# Mutating a nanobody against a Vibrio cholerae OB-fold protein

We begin with a nanobody that has no reliably modelled position on its target, a bacterial OB-fold domain-containing protein from Vibrio cholerae. All structures and binding effects described here come from prediction, not laboratory testing.

Target sequence: MSDDTPVTLTGFITSSLGGDLYRFADSTGDIIVEIESDKWFGVNVTPETKVTIWGEIEKEFRSTRIDVSMIRLAN

Starting nanobody: QVQLQESGGGLVQAGGSLRLSCTASGRTSNTQAMGWFRQAPGKDREFVAAIFWDSGSTDNAGSVKGRFTISRDNAKNTVYLQMNSLKPEDTAVYYCAATEAFNPRPESSYAYWGQGTQVTVSS

The two are predicted to dock like this:
Amino acid sequence: MSDDTPVTLTGFITSSLGGDLYRFADSTGDIIVEIESDKWFGVNVTPETKVTIWGEIEKEFRSTRIDVSMIRLAN
Amino acid sequence: QVQLQESGGGLVQAGGSLRLSCTASGRTSNTQAMGWFRQAPGKDREFVAAIFWDSGSTDNAGSVKGRFTISRDNAKNTVYLQMNSLKPEDTAVYYCAATEAFNPRPESSYAYWGQGTQVTVSS
Repeated sequence: MSDDTPVTLTGFITSSLGGDLYRFADSTGDIIVEIESDKWFGVNVTPETKVTIWGEIEKEFRSTRIDVSMIRLAN
Repeated sequence: QVQLQESGGGLVQAGGSLRLSCTASGRTSNTQAMGWFRQAPGKDREFVAAIFWDSGSTDNAGSVKGRFTISRDNAKNTVYLQMNSLKPEDTAVYYCAATEAFNPRPESSYAYWGQGTQVTVSS
């Protein structure tokens, strides 16, 4: 049974992994996030852009990722 | 800096195919994606398709889904737009562009643009 725990994180998208997957990093480490194309809402995000993501933890087999519902500039 | 050169536009009958090419020079490691936009007479420029440079994942506008395929050749530093089942509505100037942002849909994400190549689809 998947864990749908809501999370909010602030950090950086550091790379694209393909298939709507990205690496997200903050001071404590990194995690894989899934950001569907319509969730960006036109924000301009580079690896140097600090963002806040809102989503839910999703556990699949031996991996955990965040299913992102909203991403915004953090400034 | 990135310089982009498009080629492959032209006149084609409805139902036909064309392949556009865009060769990048001076490209830096900061490029996240390259894309194609188009502008028909009297209309705003609109997103057509993009490919993420590292992963090769693609994103296509709904209006061209299933008909257009974006691809790349890293050895030639070139991105292609294969356009099949062309319709008169596809008539436009097609622009290649490059972005450092992860969201390739808004044209405001793109800092580098080609000159455009005309595609005309006759009935």

Numbering runs sequentially along each chain, without an antibody scheme. Each candidate mutates the best nanobody so far, the parent, and is compared with it.

## Alanine 33 to valine, phenylalanine 102 to tryptophan

What do larger side chains in the binding loops CDR1 and CDR3 do? They make a far better predicted binder, which becomes the parent. A pose emerges in which Trp102 packs against the target's strand from Ile13 to Ser16, plus Tyr22, helical Trp40 and loop residues Val45 to Pro47. It also hydrogen-bonds to the backbones of Ile13 and Val45. Val33 has no consistent contact, so tryptophan is the likelier cause, though neither mutation is tested alone.

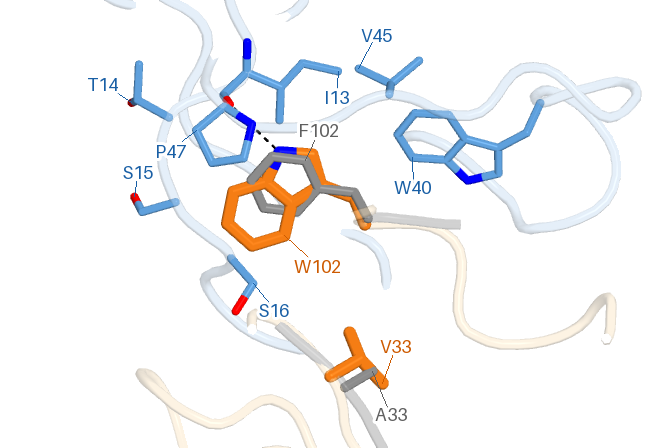
Phenylalanine 102 to tryptophan and alanine 33 to valine near target Ile13, Trp40 and Val45, with old side chains gray, new ones orange and target residues blue. Only one of the repeated predictions is pictured each time, with dashes for its possible hydrogen bonds; the discussion ignores those that don't recur across predictions.

## Serine 57 to aspartate, asparagine 103 to valine

How does a charge in CDR2 fare alongside a branched hydrocarbon in CDR3? This candidate is a much poorer predicted binder. Ser57 only grazes the target's Gly18, whereas aspartate packs there and hydrogen-bonds to Gly19's backbone. Both residues at 103 touch target Trp40, so these contacts leave the loss unexplained.

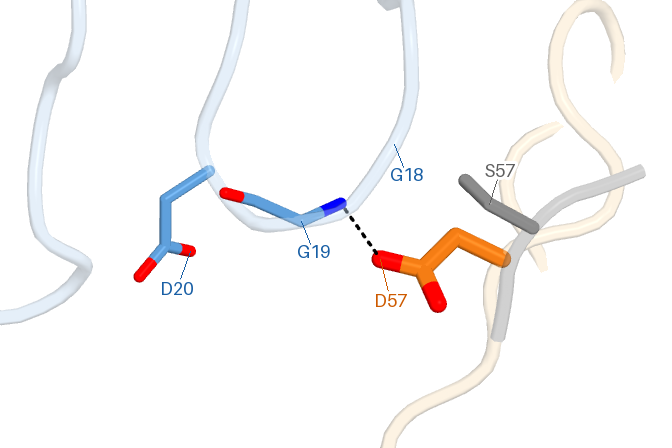
Serine 57 to aspartate beside target Gly18, Gly19 and Asp20.

## Asparagine 103 to valine

And valine by itself? Again we get a far poorer predicted binder. Packing on the target's Trp40 persists, but valine may strain the loop or lack a useful polar group. It suffices for a large loss, leaving Asp57's effect uncertain.

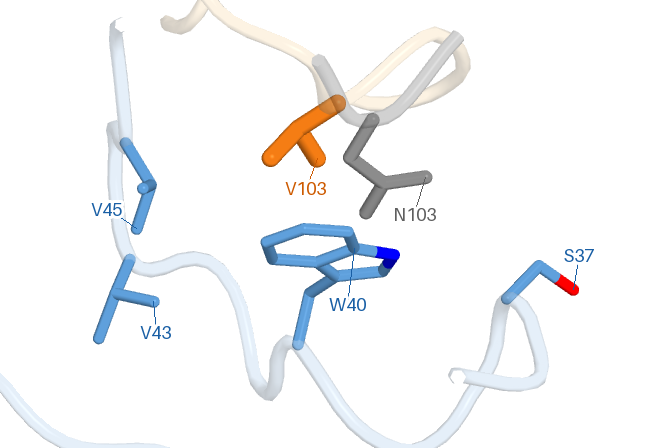
Asparagine 103 to valine near target Trp40, Val43 and Val45.

## Tryptophan 102 to lysine

What happens with lysine at 102? The result is a much poorer predicted binder, with no dependable pose. A slender, charged chain probably cannot replace a broad ring lying among the target's Ile13, Tyr22, Trp40 and Pro47.

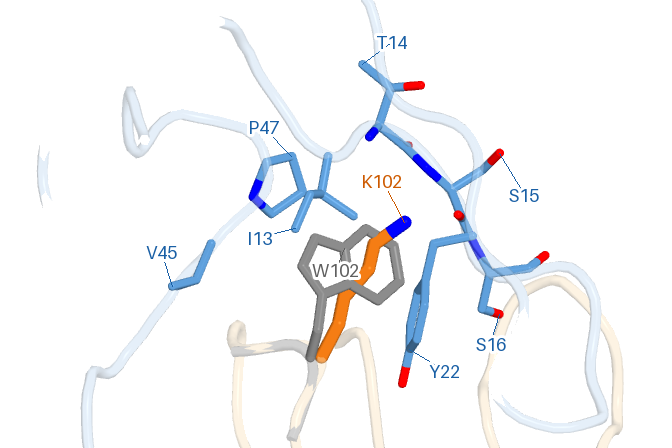
Tryptophan 102 to lysine, overlaid on the parent's pose near target Ile13, Tyr22 and Pro47.

## Phenylalanine 52 to tyrosine, alanine 101 to glycine

Suppose CDR2 gains a hydroxyl while CDR3 loses a methyl? We obtain a better predicted binder and a new parent. Tyr52 keeps phenylalanine's packing on target Ser16 and Tyr22 and adds a hydrogen bond to Tyr22.

Gly101 merely brushes target Asn44, where alanine packs, and Trp102 leaves Thr46. Yet the binder's Thr99 and Trp102 backbone now bond to Asn44, and its Asn103 to the target's Val43 backbone. Glycine may let CDR3 settle, but we cannot divide the credit.

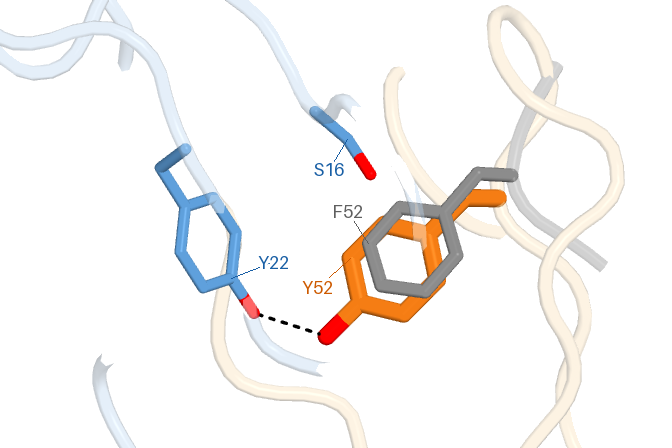
Phenylalanine 52 to tyrosine beside target Ser16 and Tyr22.

## Tyrosine 52 to threonine, serine 55 to asparagine

What about these polar replacements in CDR2? They give a far poorer predicted binder that cannot be placed with confidence. Threonine probably lacks tyrosine's reach toward target Tyr22, while asparagine may not fit where Ser55 bonds to target Ser16 and touches Leu17. Either could be responsible.

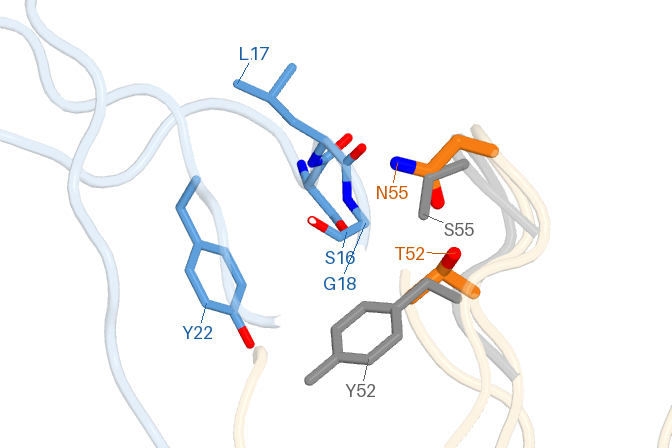
Tyrosine 52 to threonine and serine 55 to asparagine, overlaid on the parent's pose near target Ser16, Leu17 and Tyr22.

## Tyrosine 52 to phenylalanine, tryptophan 102 to phenylalanine

How do two plain phenyl rings compare? This is a much poorer predicted binder. Most packing survives, but Phe52 cannot bond to target Tyr22, and Phe102 loses the bonds to Ile13 and Asn44. The binder's Gln32 also leaves target Pro47, and Ser55 leaves Ser16. The original rings' polar groups may help hold the interface in register.

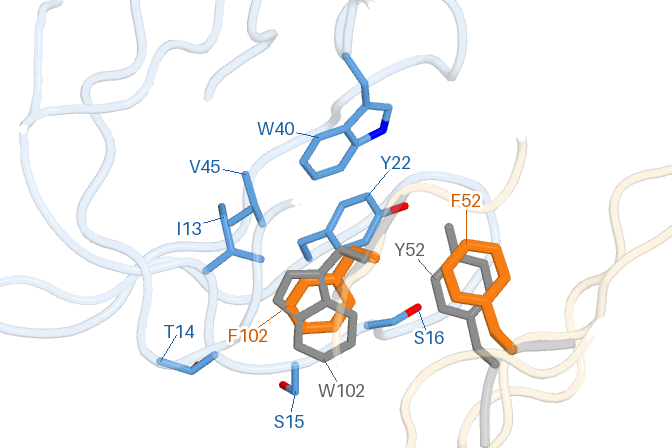
Tyrosine 52 and tryptophan 102 to phenylalanine near target Ile13, Tyr22 and Trp40.

## Threonine 99 to asparagine

What does an amide do at this CDR3 position? It yields a better predicted binder, which we carry forward. Both side chains hydrogen-bond to target Asn44, though the amide may offer better geometry. Elsewhere, the binder's Asp54 gains a bond to target Ser16, while its Pro106 leaves Gly42.

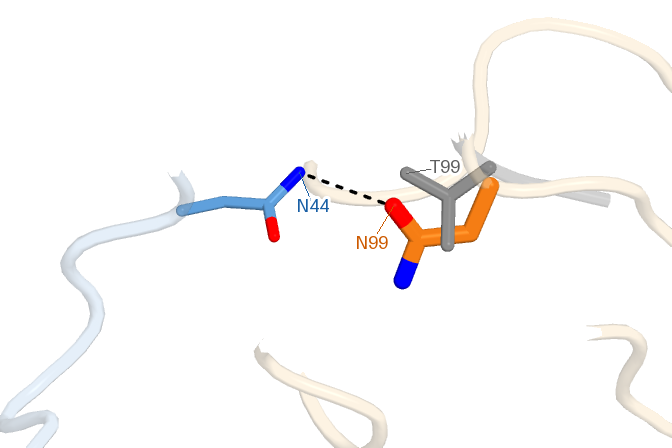
Threonine 99 to asparagine beside target Asn44.

## Serine 55 to leucine, serine 57 to glutamine

What follows from enlarging these CDR2 serines? A far poorer predicted binder results. Leu55 retains contact with target Leu17 but loses Ser16. Gln57, replacing a barely engaged serine, bonds to Ser16 and packs on Gly18. However, the binder's Asp54 loses its bonds to Ser16 and Tyr52 stops packing on Tyr22, suggesting that added bulk displaces the loop.

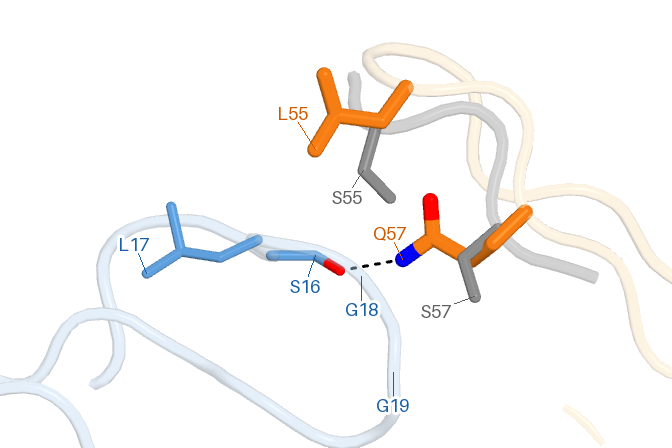
Serine 55 to leucine and serine 57 to glutamine along target Ser16 to Gly19.

## Glutamine 32 to asparagine, tyrosine 52 to phenylalanine

How does a shorter CDR1 amide combine with phenylalanine at 52? Together they make a much poorer predicted binder. Asn32 still touches target Pro47, but Phe52 lacks the bond to Tyr22, and the binder's Asp54 loses a bond to Ser16. The missing hydroxyl is a plausible, unisolated cause.

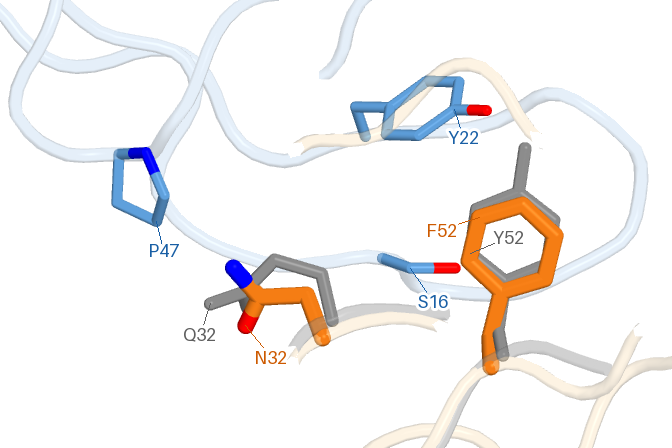
Glutamine 32 to asparagine and tyrosine 52 to phenylalanine near target Pro47, Ser16 and Tyr22.

## Glycine 101 to methionine, asparagine 103 to valine

What if CDR3 becomes more hydrophobic? The candidate is a far poorer predicted binder. Methionine packs on target Asn44 and Val45, which glycine only skims. Val103 keeps Trp40 but loses asparagine's bonds to Val43 and Asn44, and the binder's Asn99, Trp102 and Ser109 also lose their Asn44 bonds. Since valine alone hurts an earlier parent, methionine's share is unclear.

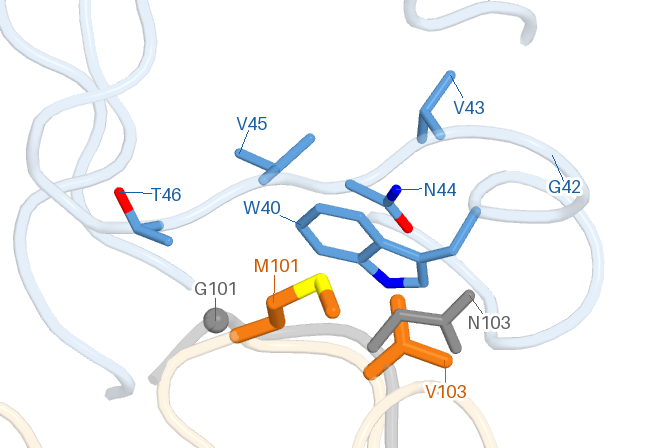
Glycine 101 to methionine and asparagine 103 to valine near target Trp40, Val43 and Asn44.

## Tyrosine 52 to histidine

Where does a smaller polar ring leave us? With a much poorer predicted binder. Histidine touches target Ser16 and still bonds to Tyr22, but no longer packs against that ring, and the binder's Asp54 loses a bond to Ser16. A hydrogen bond alone appears insufficient.

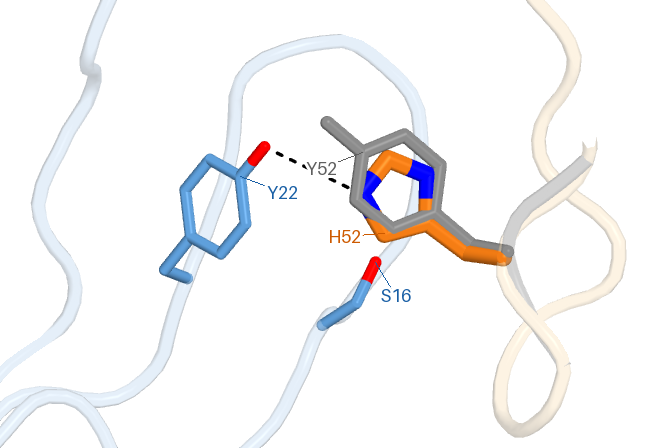
Tyrosine 52 to histidine beside target Ser16 and Tyr22.

## Serine 109 to glutamine

What does a longer side chain do late in CDR3? It produces a far poorer predicted binder. Glutamine reaches the target's Gly42 backbone and still touches Asn44, but the backbone bond from 109 to Asn44 disappears. So do the Asn44 bonds of the binder's Asn99 and Trp102. The extra reach seems to disturb a larger network.

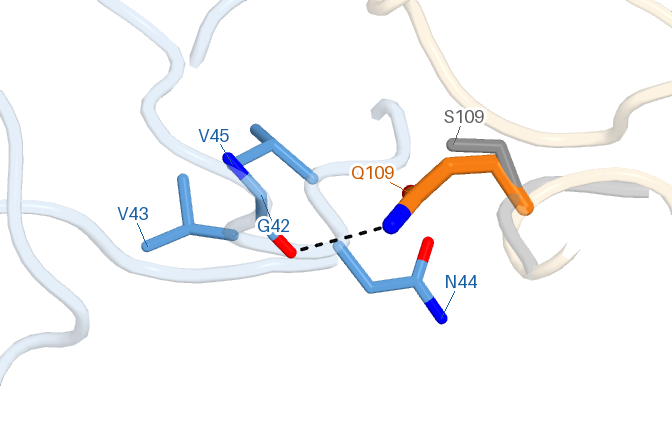
Serine 109 to glutamine beside target Gly42 to Val45.

## Tyrosine 52 to alanine

And with only a methyl at 52? This too is a much poorer predicted binder. Alanine abandons target Tyr22 and scarcely reaches Ser16, while the binder's Asp54 again loses a Ser16 bond. Tyrosine may both grip the target and position CDR2.

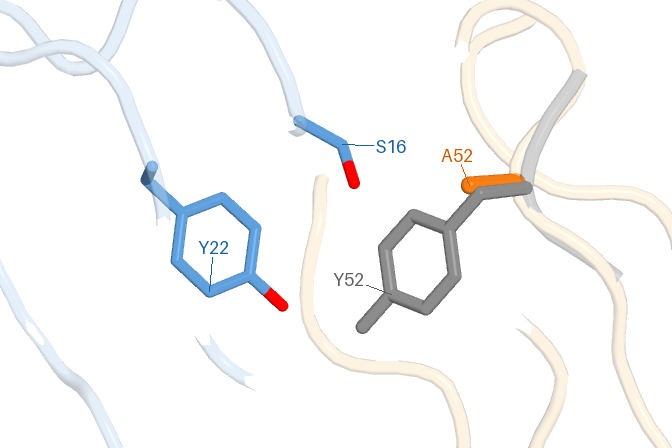
Tyrosine 52 to alanine beside target Ser16 and Tyr22.

## Tryptophan 102 to phenylalanine, serine 109 to asparagine

How do a smaller ring and a new amide fare in CDR3? The pair gives a far poorer predicted binder. Asn109 preserves serine's contacts with target Asn44. Phe102 loses the bonds to Ile13 and Asn44 and packing on Thr14 and Val45, while the binder's Asp54 releases Ser16. The ring change looks likelier to matter, without being isolated.

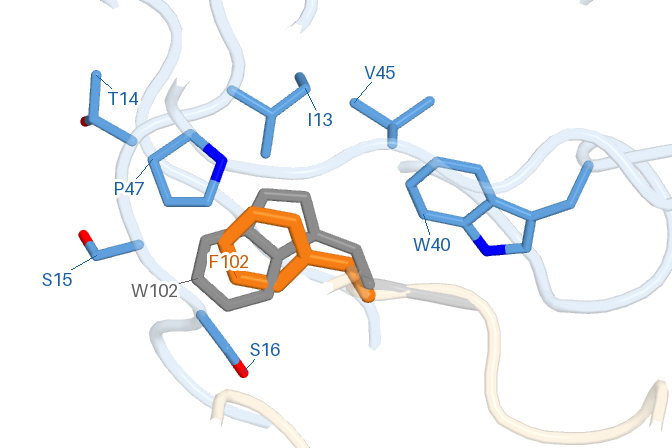
Tryptophan 102 to phenylalanine among target Ile13, Trp40 and Val45.

## Glutamine 32 to phenylalanine, glutamate 100 to aspartate

What of a ring in CDR1 and a shorter acid in CDR3? We get a much poorer predicted binder. Position 32 still packs on target Pro47, and 100 remains peripheral near Thr46 and Pro47. These local contacts explain little, although the binder's Asp54 loses packing and a bond at Ser16.

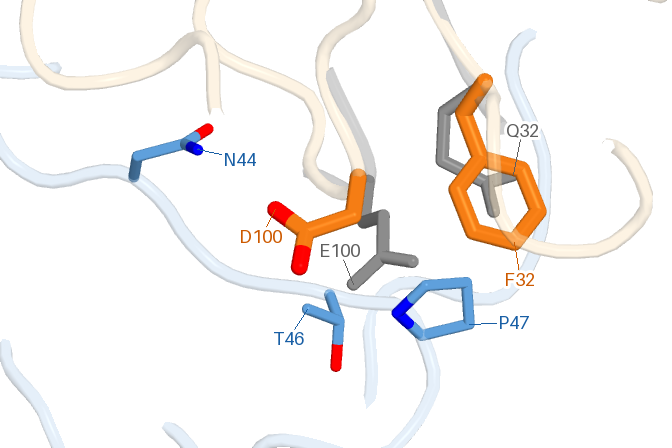
Glutamine 32 to phenylalanine and glutamate 100 to aspartate near target Asn44, Thr46 and Pro47.

## Aspartate 54 to alanine

What happens without this CDR2 carboxylate? The candidate is a poorer predicted binder, though the drop is milder than the others. Aspartate packs on target Ser16 and bonds to its side chain and backbone, whereas alanine makes no lasting contact. The binder's Ser55 also leaves Leu17. Asp54 thus seems useful, but its lost contacts probably cannot explain the larger drops alone.

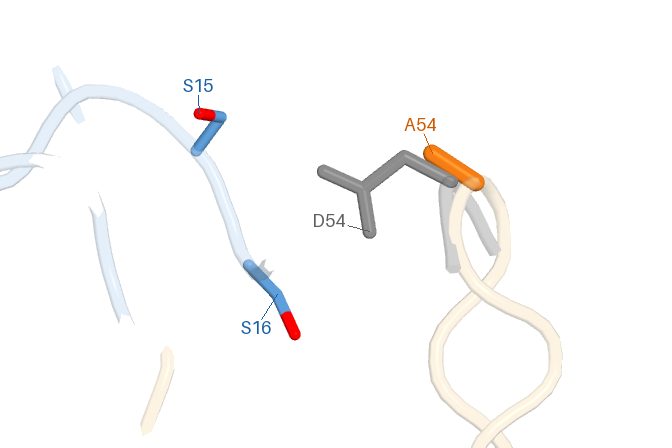
Aspartate 54 to alanine beside target Ser15 and Ser16.

## What this target wants

The best design carries Val33, Tyr52, Asn99, Gly101 and Trp102. It is a far better predicted binder than the start, with a confidently modelled interface.

Final nanobody: QVQLQESGGGLVQAGGSLRLSCTASGRTSNTQVMGWFRQAPGKDREFVAAIYWDSGSTDNAGSVKGRFTISRDNAKNTVYLQMNSLKPEDTAVYYCAANEGWNPRPESSYAYWGQGTQVTVSS

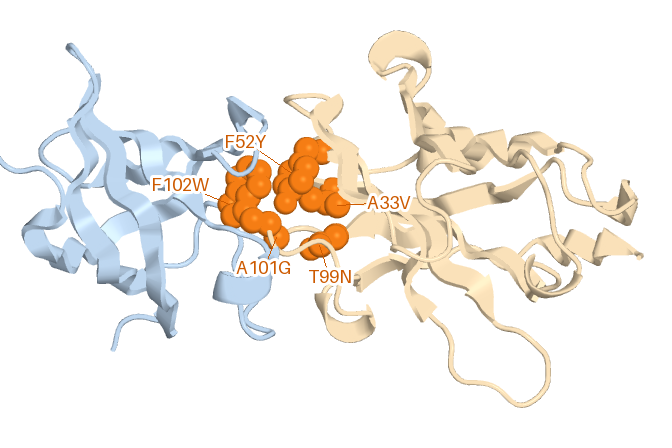
The final complex, with the target pale blue, the binder pale orange and mutated side chains as orange spheres.

The predictions favor tryptophan at binder position 102, bridging the target's strand, helix and loop while bonding to Ile13's backbone. At 52 they favor tyrosine, which both packs against and bonds to target Tyr22.

Around these rings, they favor compact polar residues. The binder's Asp54 and Ser55 hold target Ser16, while its Asn99, Asn103 and Ser109 gather around target Asn44, possibly helped by glycine at 101. The binder's Gln32 rests on target Pro47.

They disfavor lysine at 102, smaller residues at 52, valine at 103, alanine at 54 and glutamine at 109. Added bulk at 55 and 57 also fares badly when combined. A new contact is a poor bargain in these models when the surrounding hydrogen bonds are lost with it.